# Designing a minibinder for an XRE family regulator

The target is an XRE family transcriptional regulator from Betaproteobacteria.

Target sequence: MTSNPTAPPPELLRVVDAGALGPAIRARRRAQSLRIDDAASLSGVSVDLLSRLENGKGSVRLDKLLAVLDSLGLALVLGPKDHPTMQSVSRPGVEPAEQP

Starting binder sequence: SEEEKEKYLELVFRIAKRNLKEQEKIGVKVRAERIKDGIALIDENGNVIFVFRKEDNVSDLLDFLKQLRDEQLRKNQ

Backbone model:
């Protein structure tokens, strides 16, 4: 809430499937003006791995994913889908349907 | 280990230097220097305006570099 200062914080993302992570990772990297080869080096992964991750292709080990997220200042939160905190970060962007 | 920490700082240092060299093209006059267990960003007057230490997340340094670029671009408009 109390935001300091200089740049608005990035939006939180509720990851509903594997396809959501790749584009979000690329967007974060680009927002930091970070070349893909530098990001890969900082994360301890190959450029090929990071490229595939950003494009949603193939698979990646969880420890590699977490290393990439950490180097970009991103984190994962794990919890029940119906937890109030998890619900509060959700943005239904596709279907404003009435809920039962 | 100390060796792993030093390798990490050298990598971050090279990335910061490359970023600042690119920012020089738009008018940012900031340089990076290695200091003990860290990196200092120094403006054209010799003032230290940012310090990165290995305990810090590299994204904080990258966000600061982005702020430098964004501020300069506003001045150039």
């Amino acid at each position: 809430m109390t935001s300091n200062p200089t740049a608005p914080p990035p939006e939180l993302l509720r990851v509903v499937d594997a396809g959501a992570l790749g584009p979000a990772i690329r967007a974060r990297r680009r927002a930091q003006s970070l070349r893909i080869d530098d990001a890969a080096s900082l994360s301890g992964v190959s450029v090929d791995l990071l490229s595939r991750l950003e494009n949603g292709k193939g698979s990646v080990r969880l420890d590699k994913l977490l290393a990439v997220l950490d180097s970009l200042g991103l984190a994962l939160v794990l919890g029940p889908k119906d937890h109030p905190t998890m619900q509060s970060v959700s943005r239904p962007g596709v279907e404003p349907a009435e809920q039962p | 280990s100390e060796e792993e920490k030093e390798k990490y700082l050298e990598l971050v240092f090279r990335i910061a230097k490359r970023n600042l060299k690119e920012q020089e093209k738009i008018g940012v006059k900031v340089r990076a220097e290695r200091i003990k267990d860290g990196i200092a960003l120094i403006d054209e007057n010799g003032n230290v305006i940012f310090v990165f230490r290995k305990e810090d997340n590299v994204s904080d340094l990258l966000d600061f570099l982005k702020q430098l670029r964004d501020e300069q671009l506003r001045k150039n408009q």

Structures and binding changes here are computed, not measured, and reflect how a prediction model judges each variant's interface.

## Helix positions facing target residues 31 to 42

Binder K66, on helix 2, rests against target A31. What does K66->F do?

Result: The modelled interface deteriorates, and the starting design remains the baseline. F66 still meets A31, so the ring apparently adds bulk without finding a new partner.

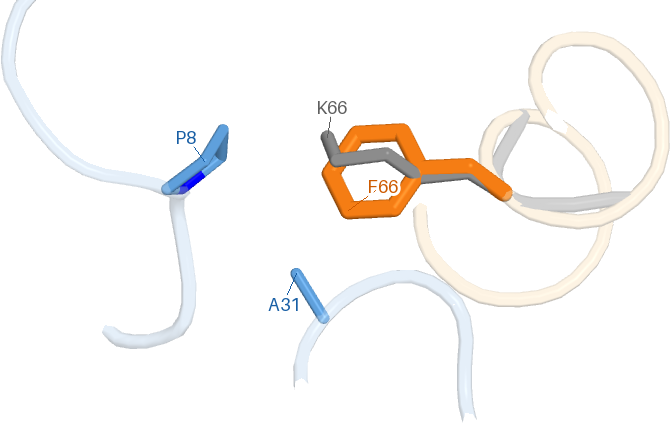
K66->F near target P8 and A31, with the old binder laid onto the new pose, the old side chain in gray, the new one in orange and target residues in blue. In every panel, a dashed line is a polar contact in that particular model; the discussion ignores those that don't recur across predictions.

Binder R18, on helix 1, forms a salt bridge with target D38 and lies against target R35, despite their like charges. How does R18->Y fare?

Result: The modelled interface gets worse. Y18 only grazes R35 and has no salt bridge. Losing that attraction probably outweighs both the relief from repulsion and a new hydrogen bond from binder N57 to target D70.

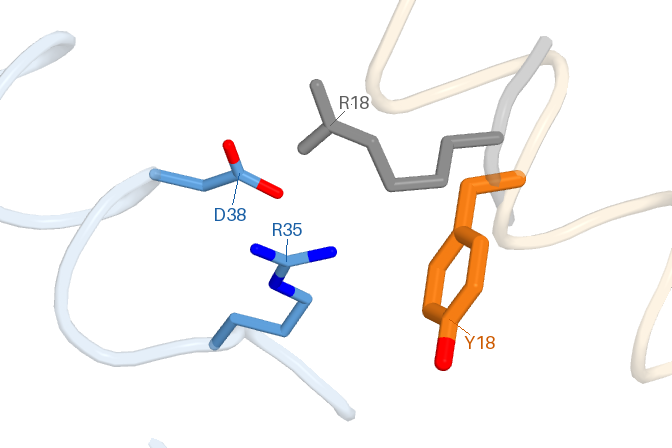
R18->Y with target R35 and D38.

What if R18->K puts a different positive side chain beside target D38 and R35?

Result: This also worsens the modelled interface. K18 keeps the salt bridge, and binder N57 gains the hydrogen bond to target D70. However, lysine stays near R35's charge without nestling against it, which suggests that arginine's broad, flat end contributes more than charge.

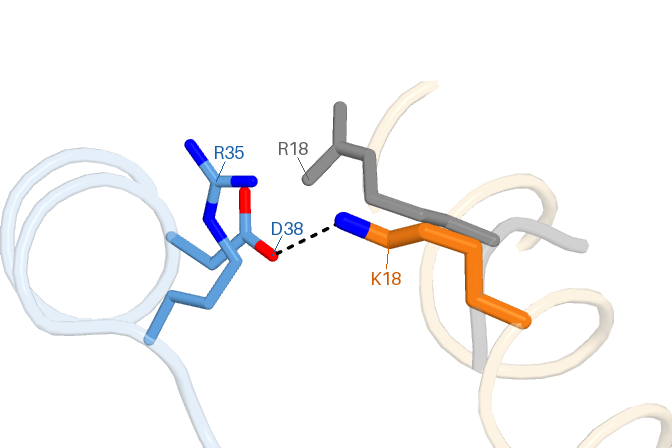
R18->K with target R35 and D38.

Binder L11, on helix 1, touches target S41 and L42. What follows from L11->S?

Result: The modelled interface deteriorates. S11 hydrogen-bonds to S41 but leaves L42, which binder Y8 now touches. On helix 2, binder S59 loses target L72, and binder D63 loses its salt bridge to target R28 and hydrogen bond to target Q32. Leucine's nonpolar bulk may help seat the whole binder.

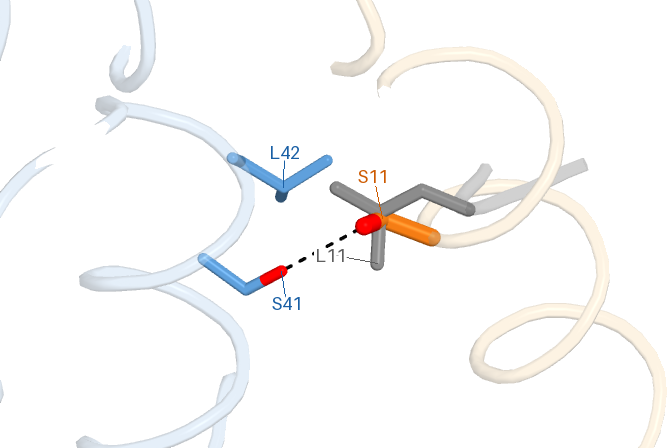
L11->S with target S41 and L42.

Binder R18 still pairs with target D38 and leans on target R35. What is the effect of R18->F?

Result: The modelled interface deteriorates sharply. The binder cannot be placed reliably, so there are no contacts to interpret. Phenylalanine offers D38 neither a charge nor a hydrogen bond, which may be part of the reason.

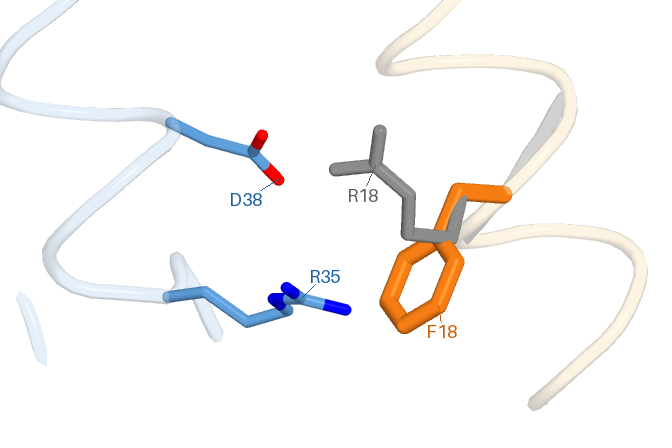
R18->F with target R35 and D38, the variant laid onto the earlier design's pose.

Back on helix 2, binder K66 contacts target A31. How does K66->V compare with the baseline?

Result: The modelled interface improves, and this variant becomes the baseline. V66 sits against target Q32, while new hydrogen bonds join binder R69 to target S33 and binder N57 to target D70. Compact valine may let the helix settle in a way that lysine and phenylalanine do not.

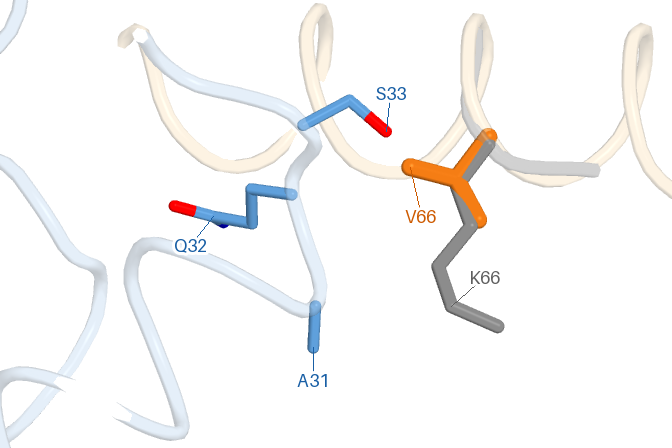
K66->V with target A31, Q32 and S33.

Binder L11 lies against target S41 and L42. What happens when L11->F enlarges it?

Result: The modelled interface is poorer, so leucine stays. F11 keeps those partners and also reaches target D38, so lost contacts do not explain the outcome. Taken with the serine variant, it suggests a site suited to a medium-sized nonpolar side chain.

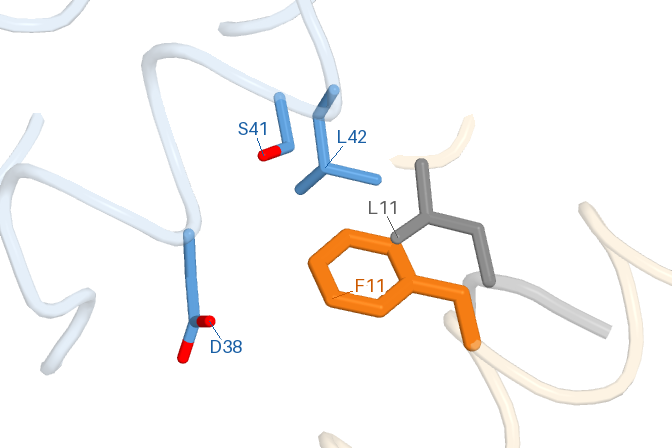
L11->F with target D38, S41 and L42.

Binder R69, on helix 2, now hydrogen-bonds to S33 in a target loop. What does R69->L change?

Result: The substitution worsens the modelled interface. L69 makes no lasting contact with the target, probably because leucine has neither arginine's reach nor its hydrogen-bond donors.

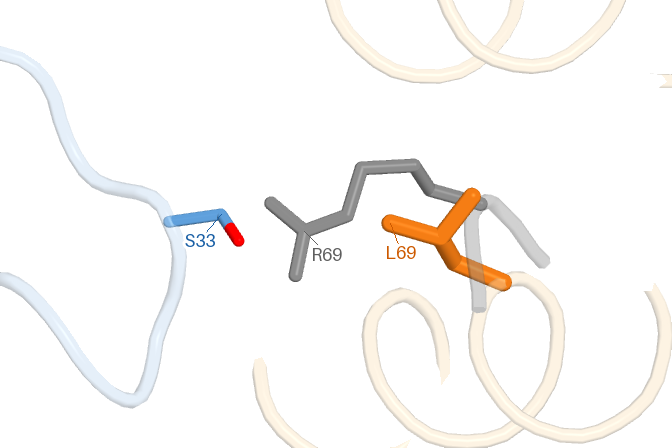
R69->L with target S33.

Binder I15, on helix 1, sits against target D38 and L42. How does the interface respond to I15->S?

Result: The modelled interface deteriorates greatly. S15 merely brushes target L34, D38 and L42. Binder L11 also loses L42, although binder V12 picks it up. Isoleucine likely fills a central nonpolar space that small, polar serine leaves open.

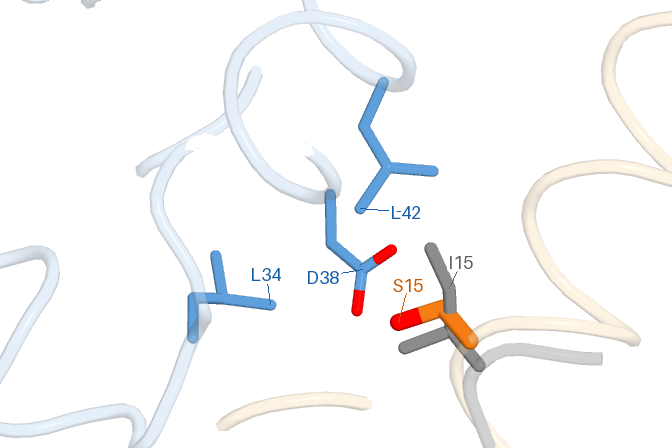
I15->S with target L34, D38 and L42.

## The first turns of helix 2

Binder L62 contacts target Q32 and L34. What comes of L62->F?

Result: The modelled interface improves, and F62 joins V66 in the baseline. The ring keeps Q32 and L34 and extends to target L42, which binder V58 gives up. Binder S59 also gains a backbone hydrogen bond to Q32. Phenylalanine seems to span the nonpolar patch formed by L34 and L42 better than leucine does.

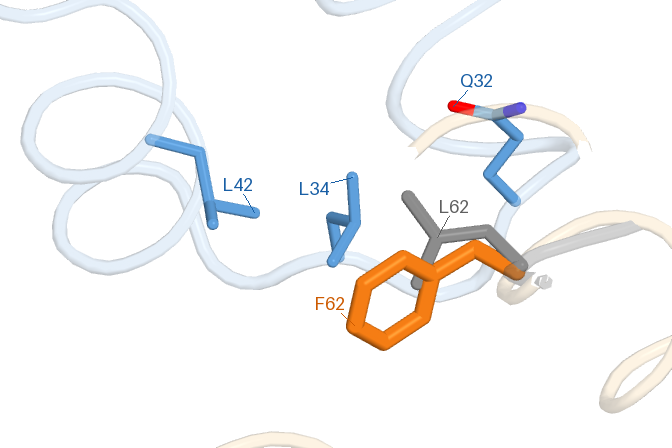
L62->F with target Q32, L34 and L42.

Besides that backbone bond to target Q32, binder S59 touches target L72 and hydrogen-bonds to the backbone of target G73. What does S59->A do?

Result: The modelled interface is essentially unchanged, and the baseline keeps serine. A59 retains L72 but not the hydrogen bonds, and binder F62 loses contact with Q32. Those bonds may bring little net benefit, since water can satisfy the same polar groups.

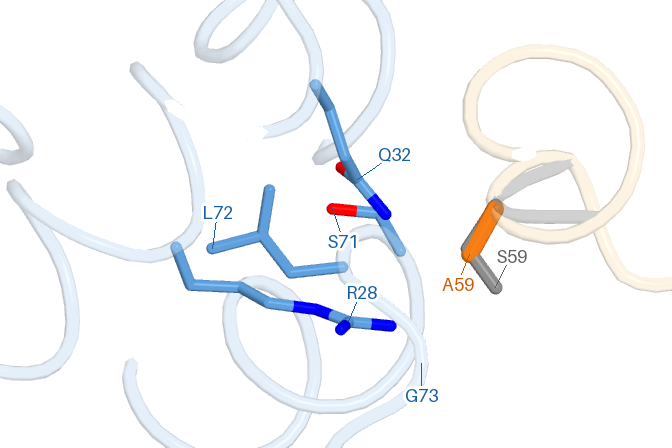
S59->A with target R28, Q32, S71, L72 and G73.

## The loop and strand before helix 2

Binder E55 lies in a loop and has no consistent partner on the target. What is the effect of E55->S?

Result: The modelled interface holds about level, so the substitution is not kept. S55 likewise finds no partner, which probably explains the indifference. Binder Y8 gains a hydrogen bond to the backbone of target L42, without evident benefit.

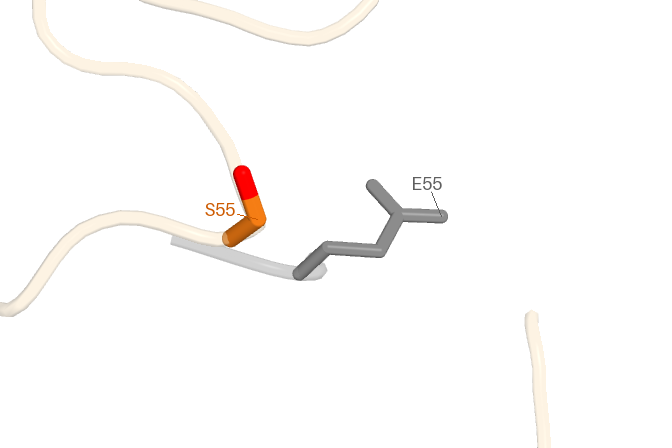
E55->S, with no target residue near enough to draw.

Binder R53, on strand 3, also lacks a stable target contact. How does R53->K fare?

Result: There is little change in the modelled interface, and the baseline stands. K53 does not engage the target either, so this swap of positive side chains presumably goes unfelt.

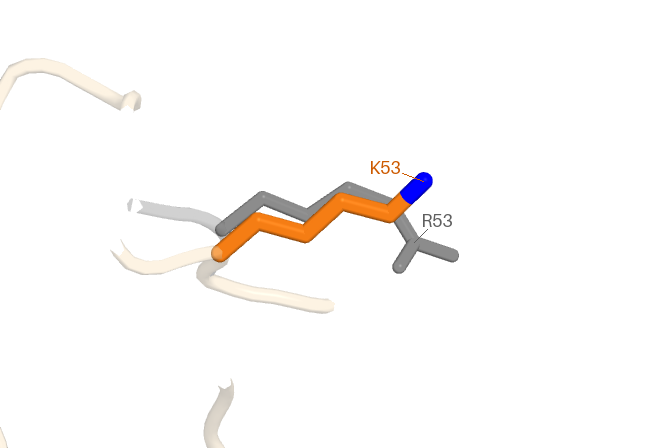
R53->K, with no target residue close enough to show.

## The middle of helix 2

Binder F62 lies across target Q32, L34 and L42. What happens when F62->Y adds a hydroxyl?

Result: The modelled interface deteriorates. Y62 touches the same residues, and binder Y8 gains a hydrogen bond to the backbone of L42, so the contacts offer no clear cause. One possibility is the cost of burying a polar hydroxyl beside the target's leucines.

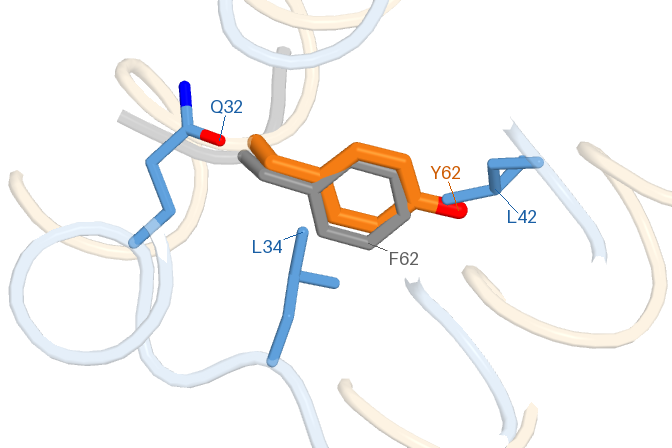
F62->Y with target Q32, L34 and L42.

Binder Q67 makes no persistent contact with the target. What follows from Q67->M?

Result: The modelled interface stays much the same, and glutamine is retained. M67 gains no partner, so the added nonpolar surface probably has nothing on the target to cover.

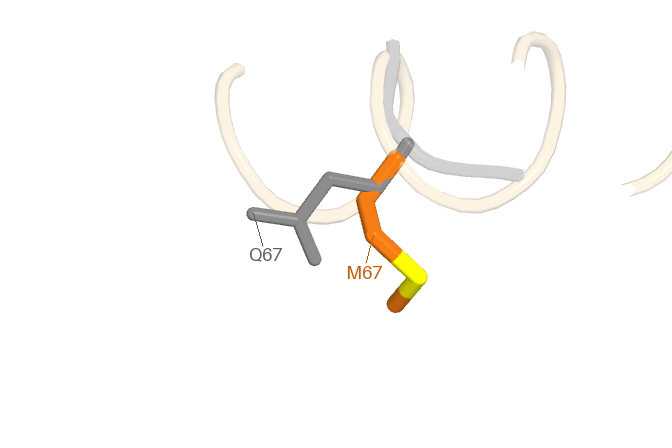
Q67->M, with no target residue within drawing range.

Binder V66 rests on target Q32. With F62 now present, what does V66->K do?

Result: Restoring lysine makes the modelled interface deteriorate, so valine stays. K66 contacts target A31 instead of Q32, and binder Y8 gains a hydrogen bond to the backbone of target L42. Binder R69 and N57 keep their hydrogen bonds, suggesting that valine's advantage lies at least partly in its own fit against Q32.

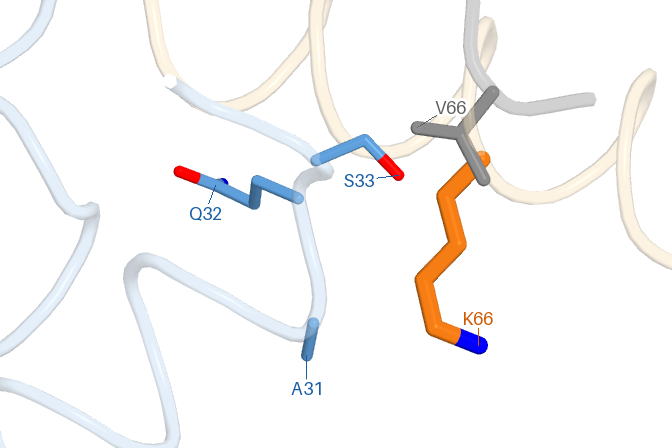
V66->K with target A31, Q32 and S33.

## The whole interface

The best design carries L62->F/K66->V, and its confidently modelled interface improves greatly on that of the starting design.

Final binder sequence: SEEEKEKYLELVFRIAKRNLKEQEKIGVKVRAERIKDGIALIDENGNVIFVFRKEDNVSDLFDFLVQLRDEQLRKNQ

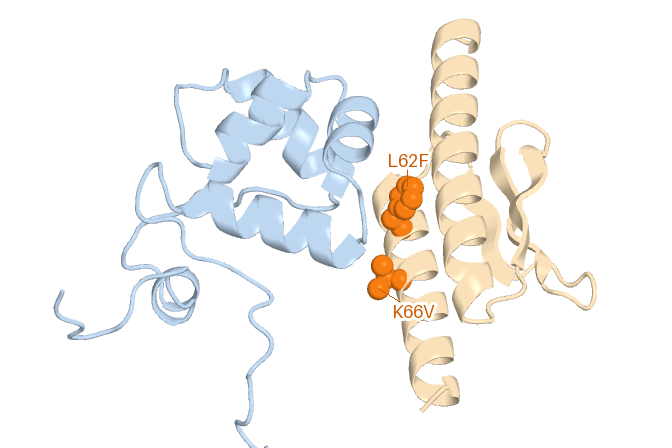
The final complex, with the target in pale blue, the binder in pale orange and the side chains changed by L62->F/K66->V as orange spheres.

The predictions favor a nonpolar core around target L34 and L42, built from leucine at binder position 11, isoleucine at 15 and phenylalanine at 62. Beside it, they favor compact valine at 66 against target Q32, arginine at 18 to pair with target D38, and arginine at 69 to reach target S33. Binder D63 bonds to target R28 and Q32, and binder N57 to target D70, though no variant tests either directly. Binder positions 53, 55, 59 and 67 tolerate the substitutions tried, without gain.

The predictions argue against serine at 11 or 15, phenylalanine at 11, a hydroxyl on the ring at 62, and lysine or phenylalanine at 66. They also disfavor leucine at 69 and every replacement tried for R18, even one that keeps its charge.